Editing a minibinder against Legionella YiaD

The starting design is a 71-residue minibinder with three helices, the second of which lies against the putative lipoprotein YiaD from Legionella clemsonensis. All structures and effects on binding described here are computational predictions, not measurements.

Target sequence: MAAAGGPVLAGTAVGAVMGAGVGAQKDSKRALIRQIQQHEIQYIQYGDTVTFVIPTDRYFLFNSPRLNELCFPGLALLIKLLKTFPPCCPIYIAGFTNDVGSRYHKNKLTQAQAEAMLTFLWANDIPAQRLNAEGYGDKHPVSDNKLVHGSAQNRRLEIQVFYSCAAQASQPVPYVGYIK

Starting binder: DEKKDLEEFKKELKKVAKELEESKEKKEVAANGESHLKFFLDELKEGYEDNPEFKKLKKEFEKLRKKIYSR

Modelled complex:
């Protein structure tokens, strides 16, 4: 039973023979992806790139880099999922907003929100060497700012990680703009 | 009143320092408060860079940051 056990991967007497197989790791990752989506974080994979899209209206206090502590459970799931990626993989955090306000304010706010997320990940034991944060202001909108729902979709953080990260710990990965 | 902004920053600084003491096991709470204060301080810098009280509060904030990142 121990080696042939189904999804009994935790808290059982047979856990010692339930080694971490590729199948078990893949099922655990898929479960985390489903859970994170229930917390309004999108998971988008294109080739080797995975992008998490985090709505800043929900995850930050209004017009602030202060994280909403009521959303820490969703961030805990995000961190758990990020930790399933190879530890050599850099993590890129990009801040974006809508087209309202001065360019100066938008750039400062998006940079501060990206840095706040970086610091939160570091506080949860993700090494600082992996973490990169950049604010982009209102650049790269993904929806029409003239629409209320479109403007809300543009107010976001994007966190990008890569499956192929050999010799890339010191190489930034530019924002590729594939999310529209 | 321009001094109102510095009094508000001082109030928030004390709040975060208190949160740090109450949340020693929750590094993320302290980090979140620090991120707010850093942003607030950067906004004040443009109007108060040479103000003596601003300089004092900046030093107090930097001391708090060192406490947070040493945890």
């Amino acid at each position: 039973m121990a080696a042939a056990g189904g999804p009994v991967l935790a808290g059982t007497a047979v856990g010692a023979v339930m080694g971490a197989g590729v199948g078990a790791q893949k099922d655990s990752k898929r479960a985390l992806i489903r859970q994170i989506q229930q917390h309004e974080i999108q998971y988008i994979q294109y080739g080797d790139t995975v992008t998490f899209v985090i709505p800043t209206d929900r995850y930050f206090l209004f017009n602030s880099p202060r994280l909403n502590e009521l959303c820490f459970p969703g961030l805990a799931l995000l961190i758990k999922l990020l930790k399933t990626f190879p530890p050599c993989c850099p993590i890129y955090i990009a801040g974006f907003t809508n087209d309202v306000g001065s360019r100066y304010h938008k750039n400062k706010l998006t940079q501060a929100q990206a840095e706040a997320m970086l610091t939160f990940l570091w506080a949860n034991d993700i090494p600082a060497q992996r973490l990169n944060a950049e604010g982009y202001g209102d650049k790269h909108p993904v929806s029409d700012n003239k629409l209320v729902h479109g403007s809300a979709q543009n107010r976001r953080l994007e966190i990008q990680v890569f499956y192929s990260c050999a010799a890339q710990a010191s190489q930034p990965v530019p924002y590729v703009g594939y999310i529209k | 009143d321009e001094k109102k902004d510095l009094e508000e920053f001082k109030k928030e600084l004390k709040k975060v320092a208190k949160e740090l003491e109450e949340s020693k096991e929750k590094k993320e709470v302290a980090a979140n408060g620090e991120s707010h204060l850093k942003f607030f301080l950067d906004e004040l810098k443009e109007g108060y860079e040479d103000n003596p009280e601003f300089k004092k509060l900046k030093k107090e904030f930097e001391k708090l940051r060192k406490k947070i990142y040493s945890r």

Along helix 2, K27 and E28 meet the target around A123 and F120, N32 hydrogen-bonds to the backbone of target L67, and S35 and H36 rest on target A116 and R66. Farther along, K38 pairs with target E115, F39 nestles among target P65, K108, L109 and A112, and E46 hydrogen-bonds to target Y104. Helix 1 brings K15 and E19 near target R66, while helix 3 lays Y69 against target T119 and W122.

Each round edits the parent sequence, meaning the best design so far.

Problem 1. Binder E19 forms a salt bridge with target R66, and F39 touches target P65, K108, L109 and A112. How should E19D + F39R rank against the parent sequence?

Solution. Far below it in predicted binding. No reliable pose emerges. Arginine may suit the ring's largely nonpolar site poorly, especially beside target K108, though the shorter D19 could also matter.

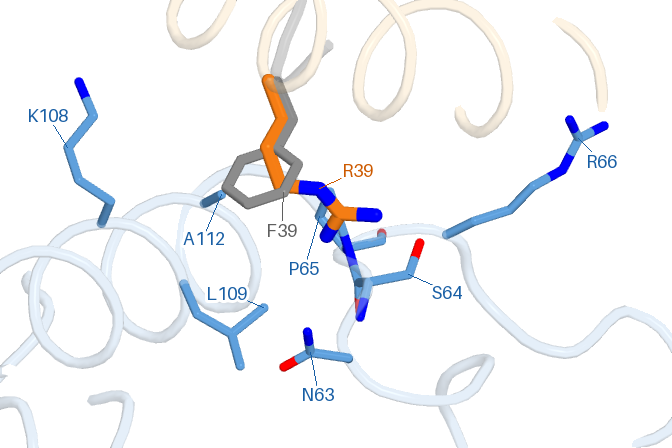
F39R overlaid on the parent pose near target P65, K108 and A112, with the old side chain gray, the new one orange and target residues blue. These views use one predicted model apiece and draw its polar contacts as dashes; the text goes by what most predictions agree on, which may be fewer bonds.

Problem 2. Binder K27 touches target A123, while E28 lies against target F72 and F120 and hydrogen-bonds to N124. Does K27H + E28V improve affinity?

Solution. No, predicted affinity is much poorer. The binder's placement becomes uncertain. Valine cannot keep the hydrogen bond, and histidine may replace lysine's flexible chain poorly.

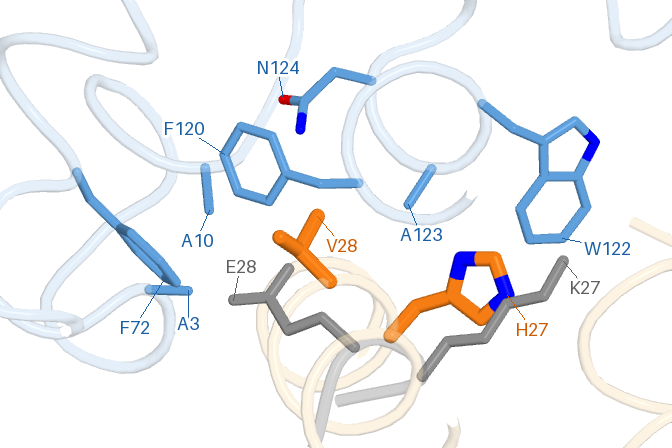
K27H + E28V near target F72, F120, A123 and N124.

Problem 3. Binder E12 grazes target R66, and K27 rests on target A123. Is E12L + K27D positive, negative or null for affinity?

Solution. Strongly negative, by prediction. No convincing complex forms. Leucine removes a negative charge near target R66, and aspartate may be too short to make lysine's contact.

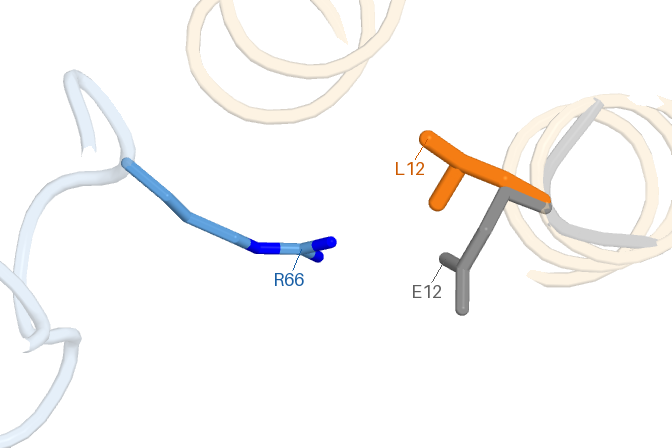
E12L overlaid on the parent pose beside target R66.

Problem 4. Binder E28 contacts target F72, F120 and N124, and Y69 contacts target T119 and W122. With E28P + Y69R, would binding remain the same?

Solution. No, it is predicted to increase greatly, and both edits carry forward. P28 sits against target F120 and A123, R69 keeps the contact with target W122, and binder E19 loses its bridge to target R66. Compact, rigid proline may suit this spot near the start of helix 2, but neither edit is tested alone.

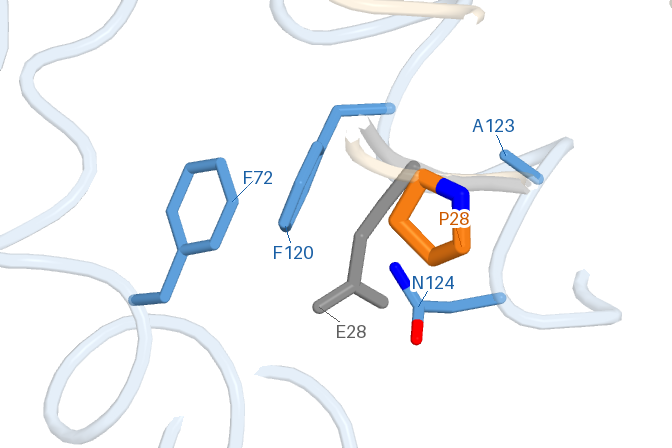
E28P among target F72, F120, A123 and N124.

Problem 5. Binder K38 pairs with target E115, and E43 brushes target K108. Should K38R + E43R count as a gain-of-binding variant?

Solution. No, the predicted effect is about neutral, so the parent sequence stays. R38 keeps the salt bridge, R43 makes no lasting contact, and binder F39 loses touch with target K108. Either positive side chain seems acceptable at position 38.

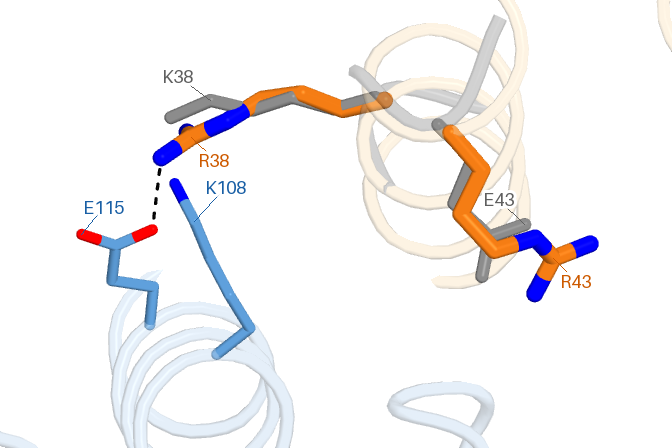
K38R + E43R with target E115 and K108.

Problem 6. Binder E12 now forms a salt bridge with target R66, and K27 lies against target W122 and A123. After E12V + K27R, does the binder attach better?

Solution. No, it is predicted to attach far less well. Its pose is unresolved. Valine cannot form the bridge, and arginine's broad tip may fit poorly despite preserving the charge.

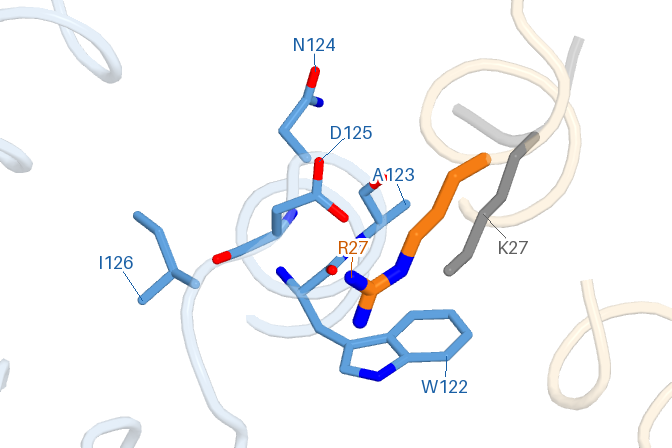
K27R overlaid on the parent pose near target W122, A123 and D125.

Problem 7. Binder E19 now has no stable target contact, and D42 only grazes target K108. Where should E19I + D42E rank against the parent sequence?

Solution. Above it in predicted binding, and both edits are kept. I19 has no regular partner either, and E42 still only grazes target K108. Binder K15 no longer sits near target R66, which may ease repulsion, but the edited residues' own contacts do not explain the gain.

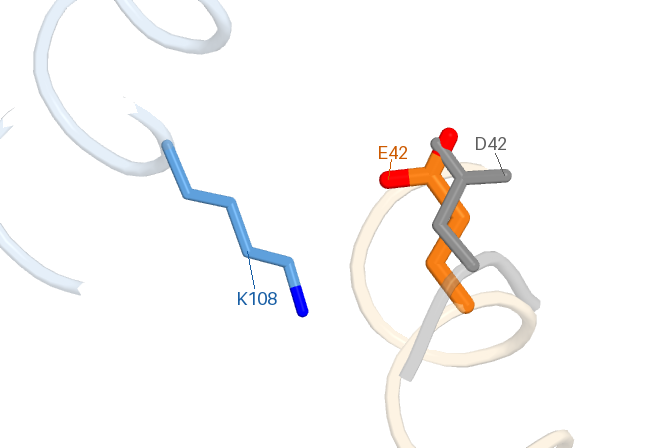
D42E beside target K108.

Problem 8. Binder H36 leans on target R66, and F39 sits among target P65, K108, L109 and A112. Does H36K + F39A give better affinity?

Solution. No, computed affinity is far poorer. No dependable pose is found. Alanine probably leaves the ring's site empty, while lysine could repel target R66.

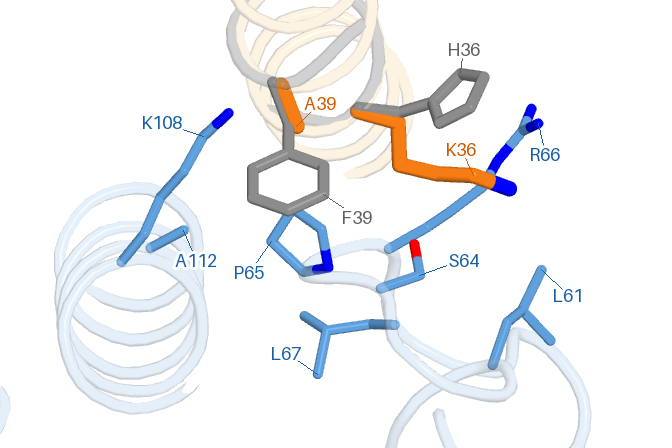
H36K + F39A overlaid on the parent pose near target P65, R66, K108 and A112.

Problem 9. Binder P28 touches target F120, A123 and N124, and K38 bridges to target E115. Would you rate P28I + K38E positive, negative or null for affinity?

Solution. Strongly negative, as modelled. The binder cannot be placed reliably. E38 would probably repel target E115, and losing proline may add to the cost.

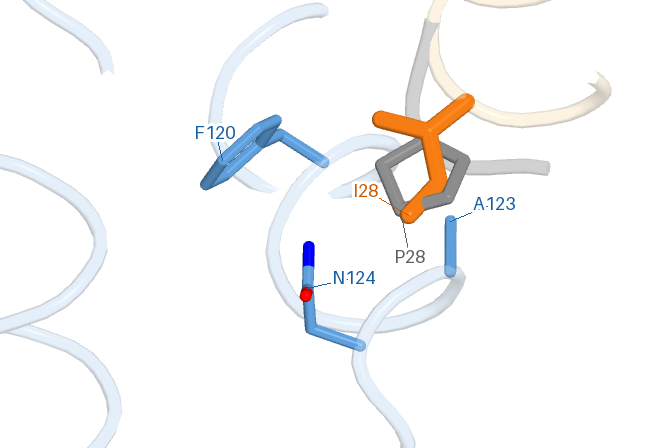
P28I beside target F120, A123 and N124.

Problem 10. Binder A31 lightly touches target T119 and A123, as E43 does target K108. If A31S + E43K were the only change, would binding stay the same?

Solution. No, it is predicted to fall sharply. The pose is uncertain, and such slight contacts explain little. A positive residue at 43 is tolerated in round 5, which hints that polar S31 is the trouble.

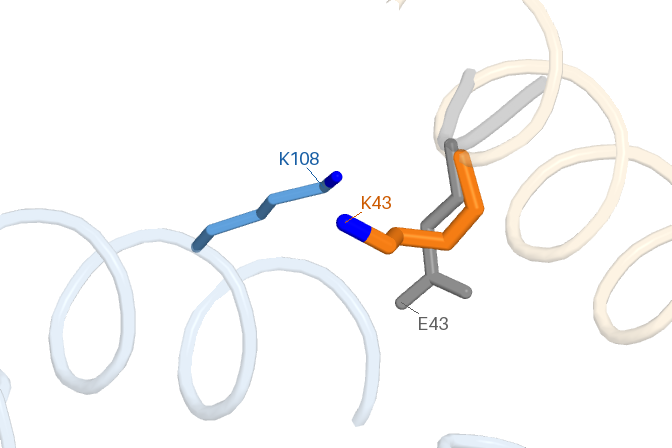
E43K overlaid on the parent pose beside target K108.

Problem 11. Binder P28 meets target F120, A123 and N124, and K38 pairs with target E115. Is P28E + K38D a gain-of-binding variant?

Solution. No, it loses much of its predicted binding. E28 recovers its contacts with target F72 and F120 and its hydrogen bond to N124, but D38 sets a negative charge beside target E115. That repulsion plausibly hurts, though its effect cannot be separated from the loss of proline.

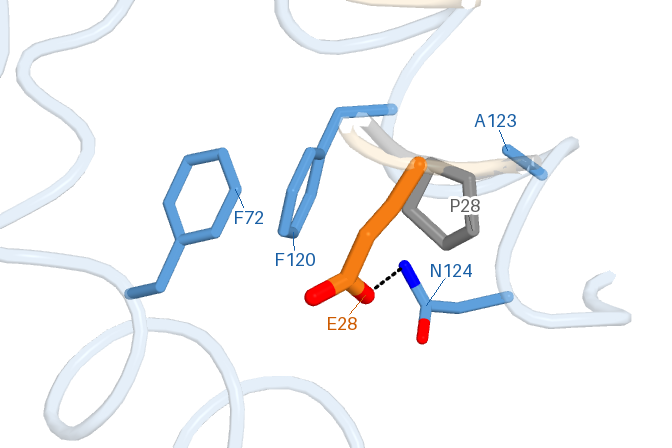
P28E among target F72, F120, A123 and N124.

Problem 12. Binder P28 rests on target F120, A123 and N124, and H36 on target R66. Does the binder attach better after P28M + H36T?

Solution. No, predicted attachment is much weaker. M28 touches target F72, F120 and N124 but not A123, T36 scarcely reaches target R66, and binder F39 loses target L109. Packing along helix 2 may have loosened.

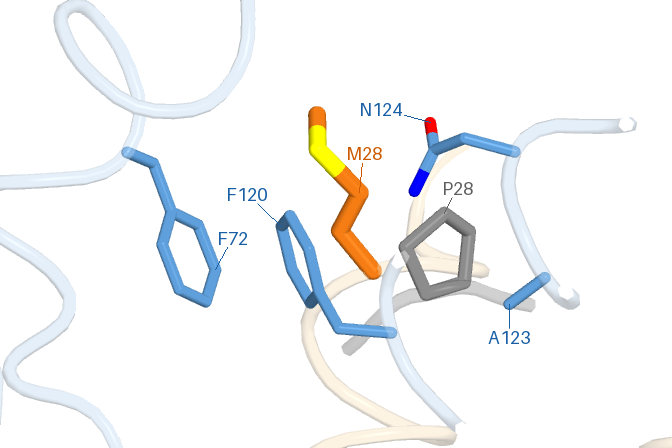
P28M with target F72, F120, A123 and N124.

Problem 13. Binder S23 and E49 lie in loops, without persistent target contacts. How should S23G + E49G rank against the parent sequence?

Solution. Above it in predicted binding, and both edits carry forward. Neither glycine engages the target, but binder E46 gains packing against target Y104 and a salt bridge with K108. Glycine's backbone freedom may let the helices settle more favorably.

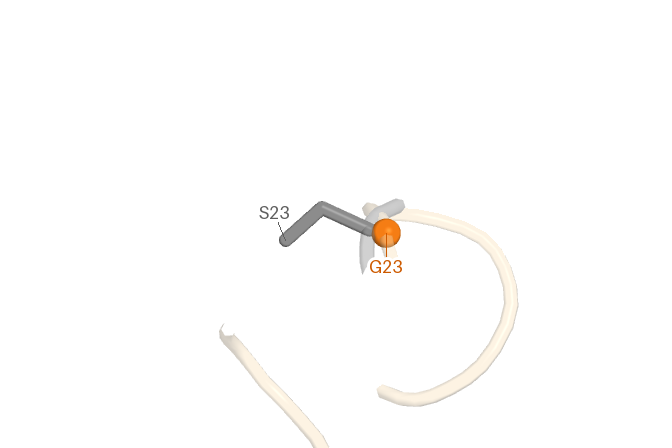
S23G, with no target residue close enough to be drawn.

Problem 14. Binder P28 contacts target F120, A123 and N124, and S35 sits against target A116. Does P28L + S35Y improve affinity?

Solution. No, expected affinity is far poorer. No trustworthy pose results. Tyrosine is probably too bulky for serine's close approach, and leucine may also disturb the fit.

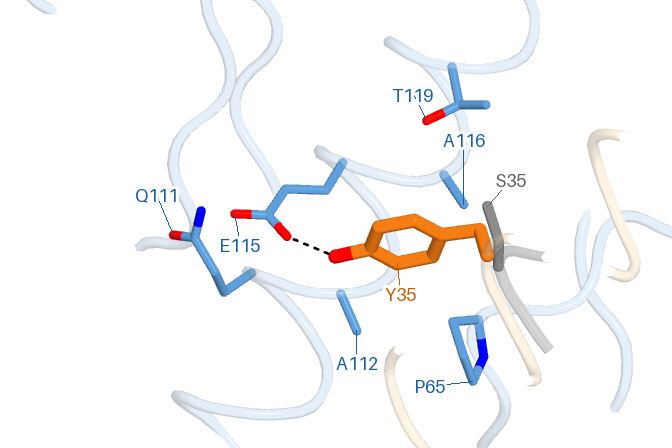
S35Y near target P65, A112, E115, A116 and T119.

Problem 15. Binder P28 lies against target F120, A123 and N124, and E43 skims target K108. Is P28M + E43D positive, negative or null for affinity?

Solution. The prediction is strongly negative. M28 again trades target A123 for F72, while D43 gains a salt bridge with target K108. Both methionine variants fare badly, suggesting a preference for proline that the added bridge cannot offset.

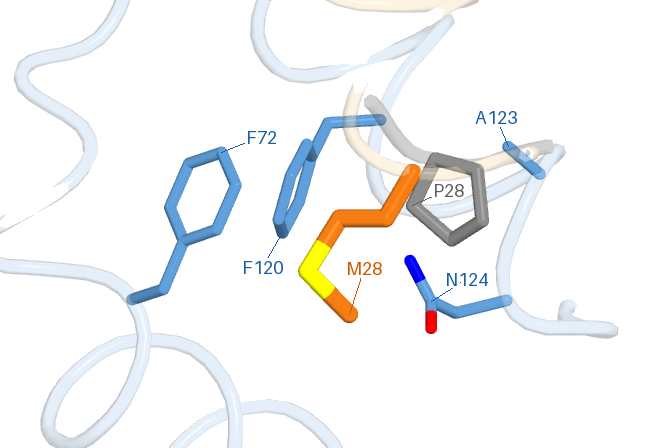
P28M beside target F72, F120, A123 and N124.

Problem 16. Binder A31 brushes target T119 and A123, and I68 rests against target W122. Would A31I + I68W leave binding unchanged?

Solution. No, computed binding drops steeply. The complex has no well-defined arrangement. Both edits add bulk and may crowd the target helix, although size alone would hardly explain the earlier result with S31.

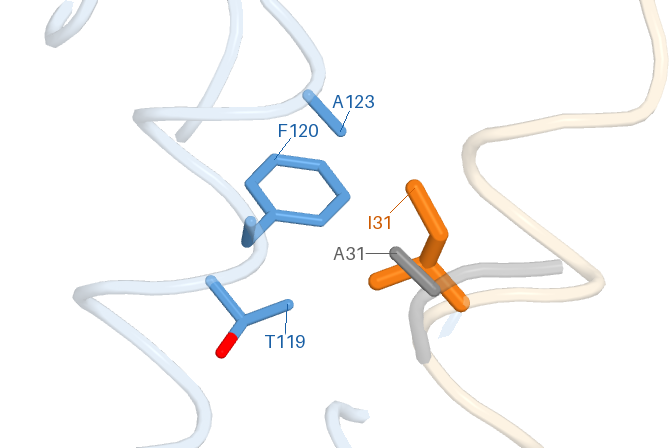
A31I near target T119, F120 and A123.

Problem 17. Binder S35 touches target A116, and H36 touches target R66. Should S35F + H36D be considered a gain-of-binding variant?

Solution. No, a large loss of binding is predicted. The binder finds no clear seat. Aspartate might attract target R66, but a ring at position 35 probably crowds the interface, as suspected in round 14.

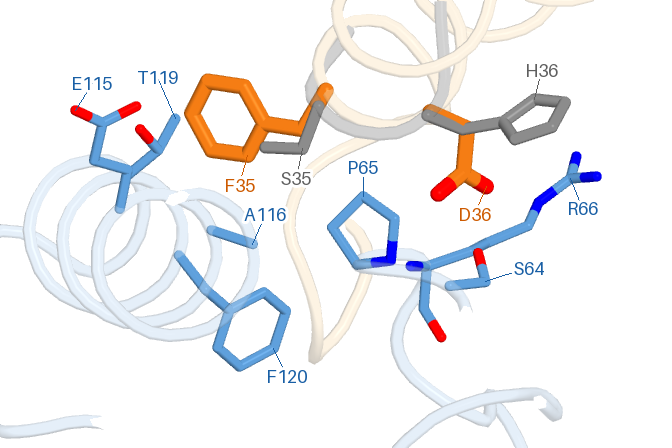
S35F + H36D overlaid on the parent pose near target R66, A116 and T119.

Problem 18. Binder N32 hydrogen-bonds to the backbone of target L67 and touches L67 and F72, while binder E42 grazes target K108. After N32D + E42Q, does the binder attach better?

Solution. No, it is expected to attach far less well. D32 keeps its contacts with target L67 and gains a bridge to R66, but loses F72 and sits near the target's negative E69. Binder Q42 still grazes target K108. Repulsion and lost packing may outweigh the new bridge.

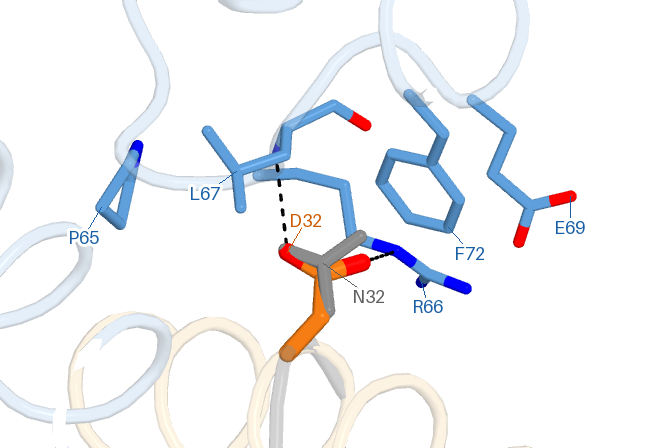
N32D among target R66, L67, E69 and F72.

The best design comes from round 13. It carries E19I + S23G + E28P + D42E + E49G + Y69R, has a confidently modelled interface, and is predicted to bind far better than the start.

Final binder: DEKKDLEEFKKELKKVAKILEEGKEKKPVAANGESHLKFFLEELKEGYGDNPEFKKLKKEFEKLRKKIRSR

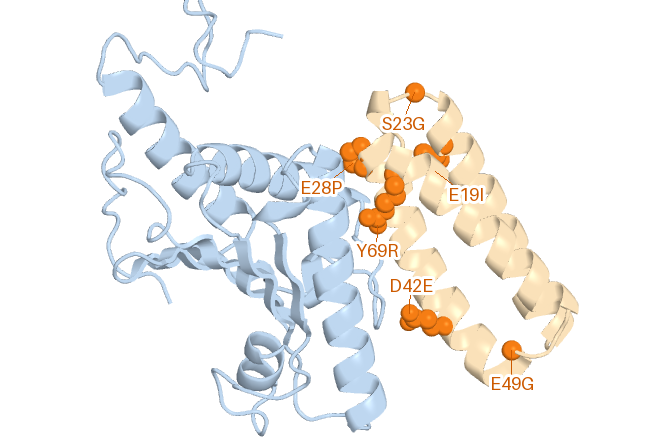
The whole final complex, with the target pale blue, the binder pale orange and side chains that differ from the start as orange spheres.

What does this target want? Because edits come in pairs, preferences at single positions remain inferences. The predictions favor an interface carried by helix 2: lysine at 27 and proline at 28 around target A123, neutral asparagine at 32 for the backbone of target L67, and a small residue at 35 against target A116. They also favor histidine at 36 on target R66, a positive side chain at 38 for target E115, phenylalanine at 39 between target P65 and A112, and glutamate at 46 for target Y104 and K108. On the flanks, binder E12 pairs with target R66, binder I68 and R69 cover target W122, and glycines in the loops may help indirectly.

The predictions disfavor rings at 35, negative charge at 32 or 38, and replacing binder K27, P28, A31, H36 or F39. An extra salt bridge does not ensure better predicted binding when the packing along helix 2 changes with it.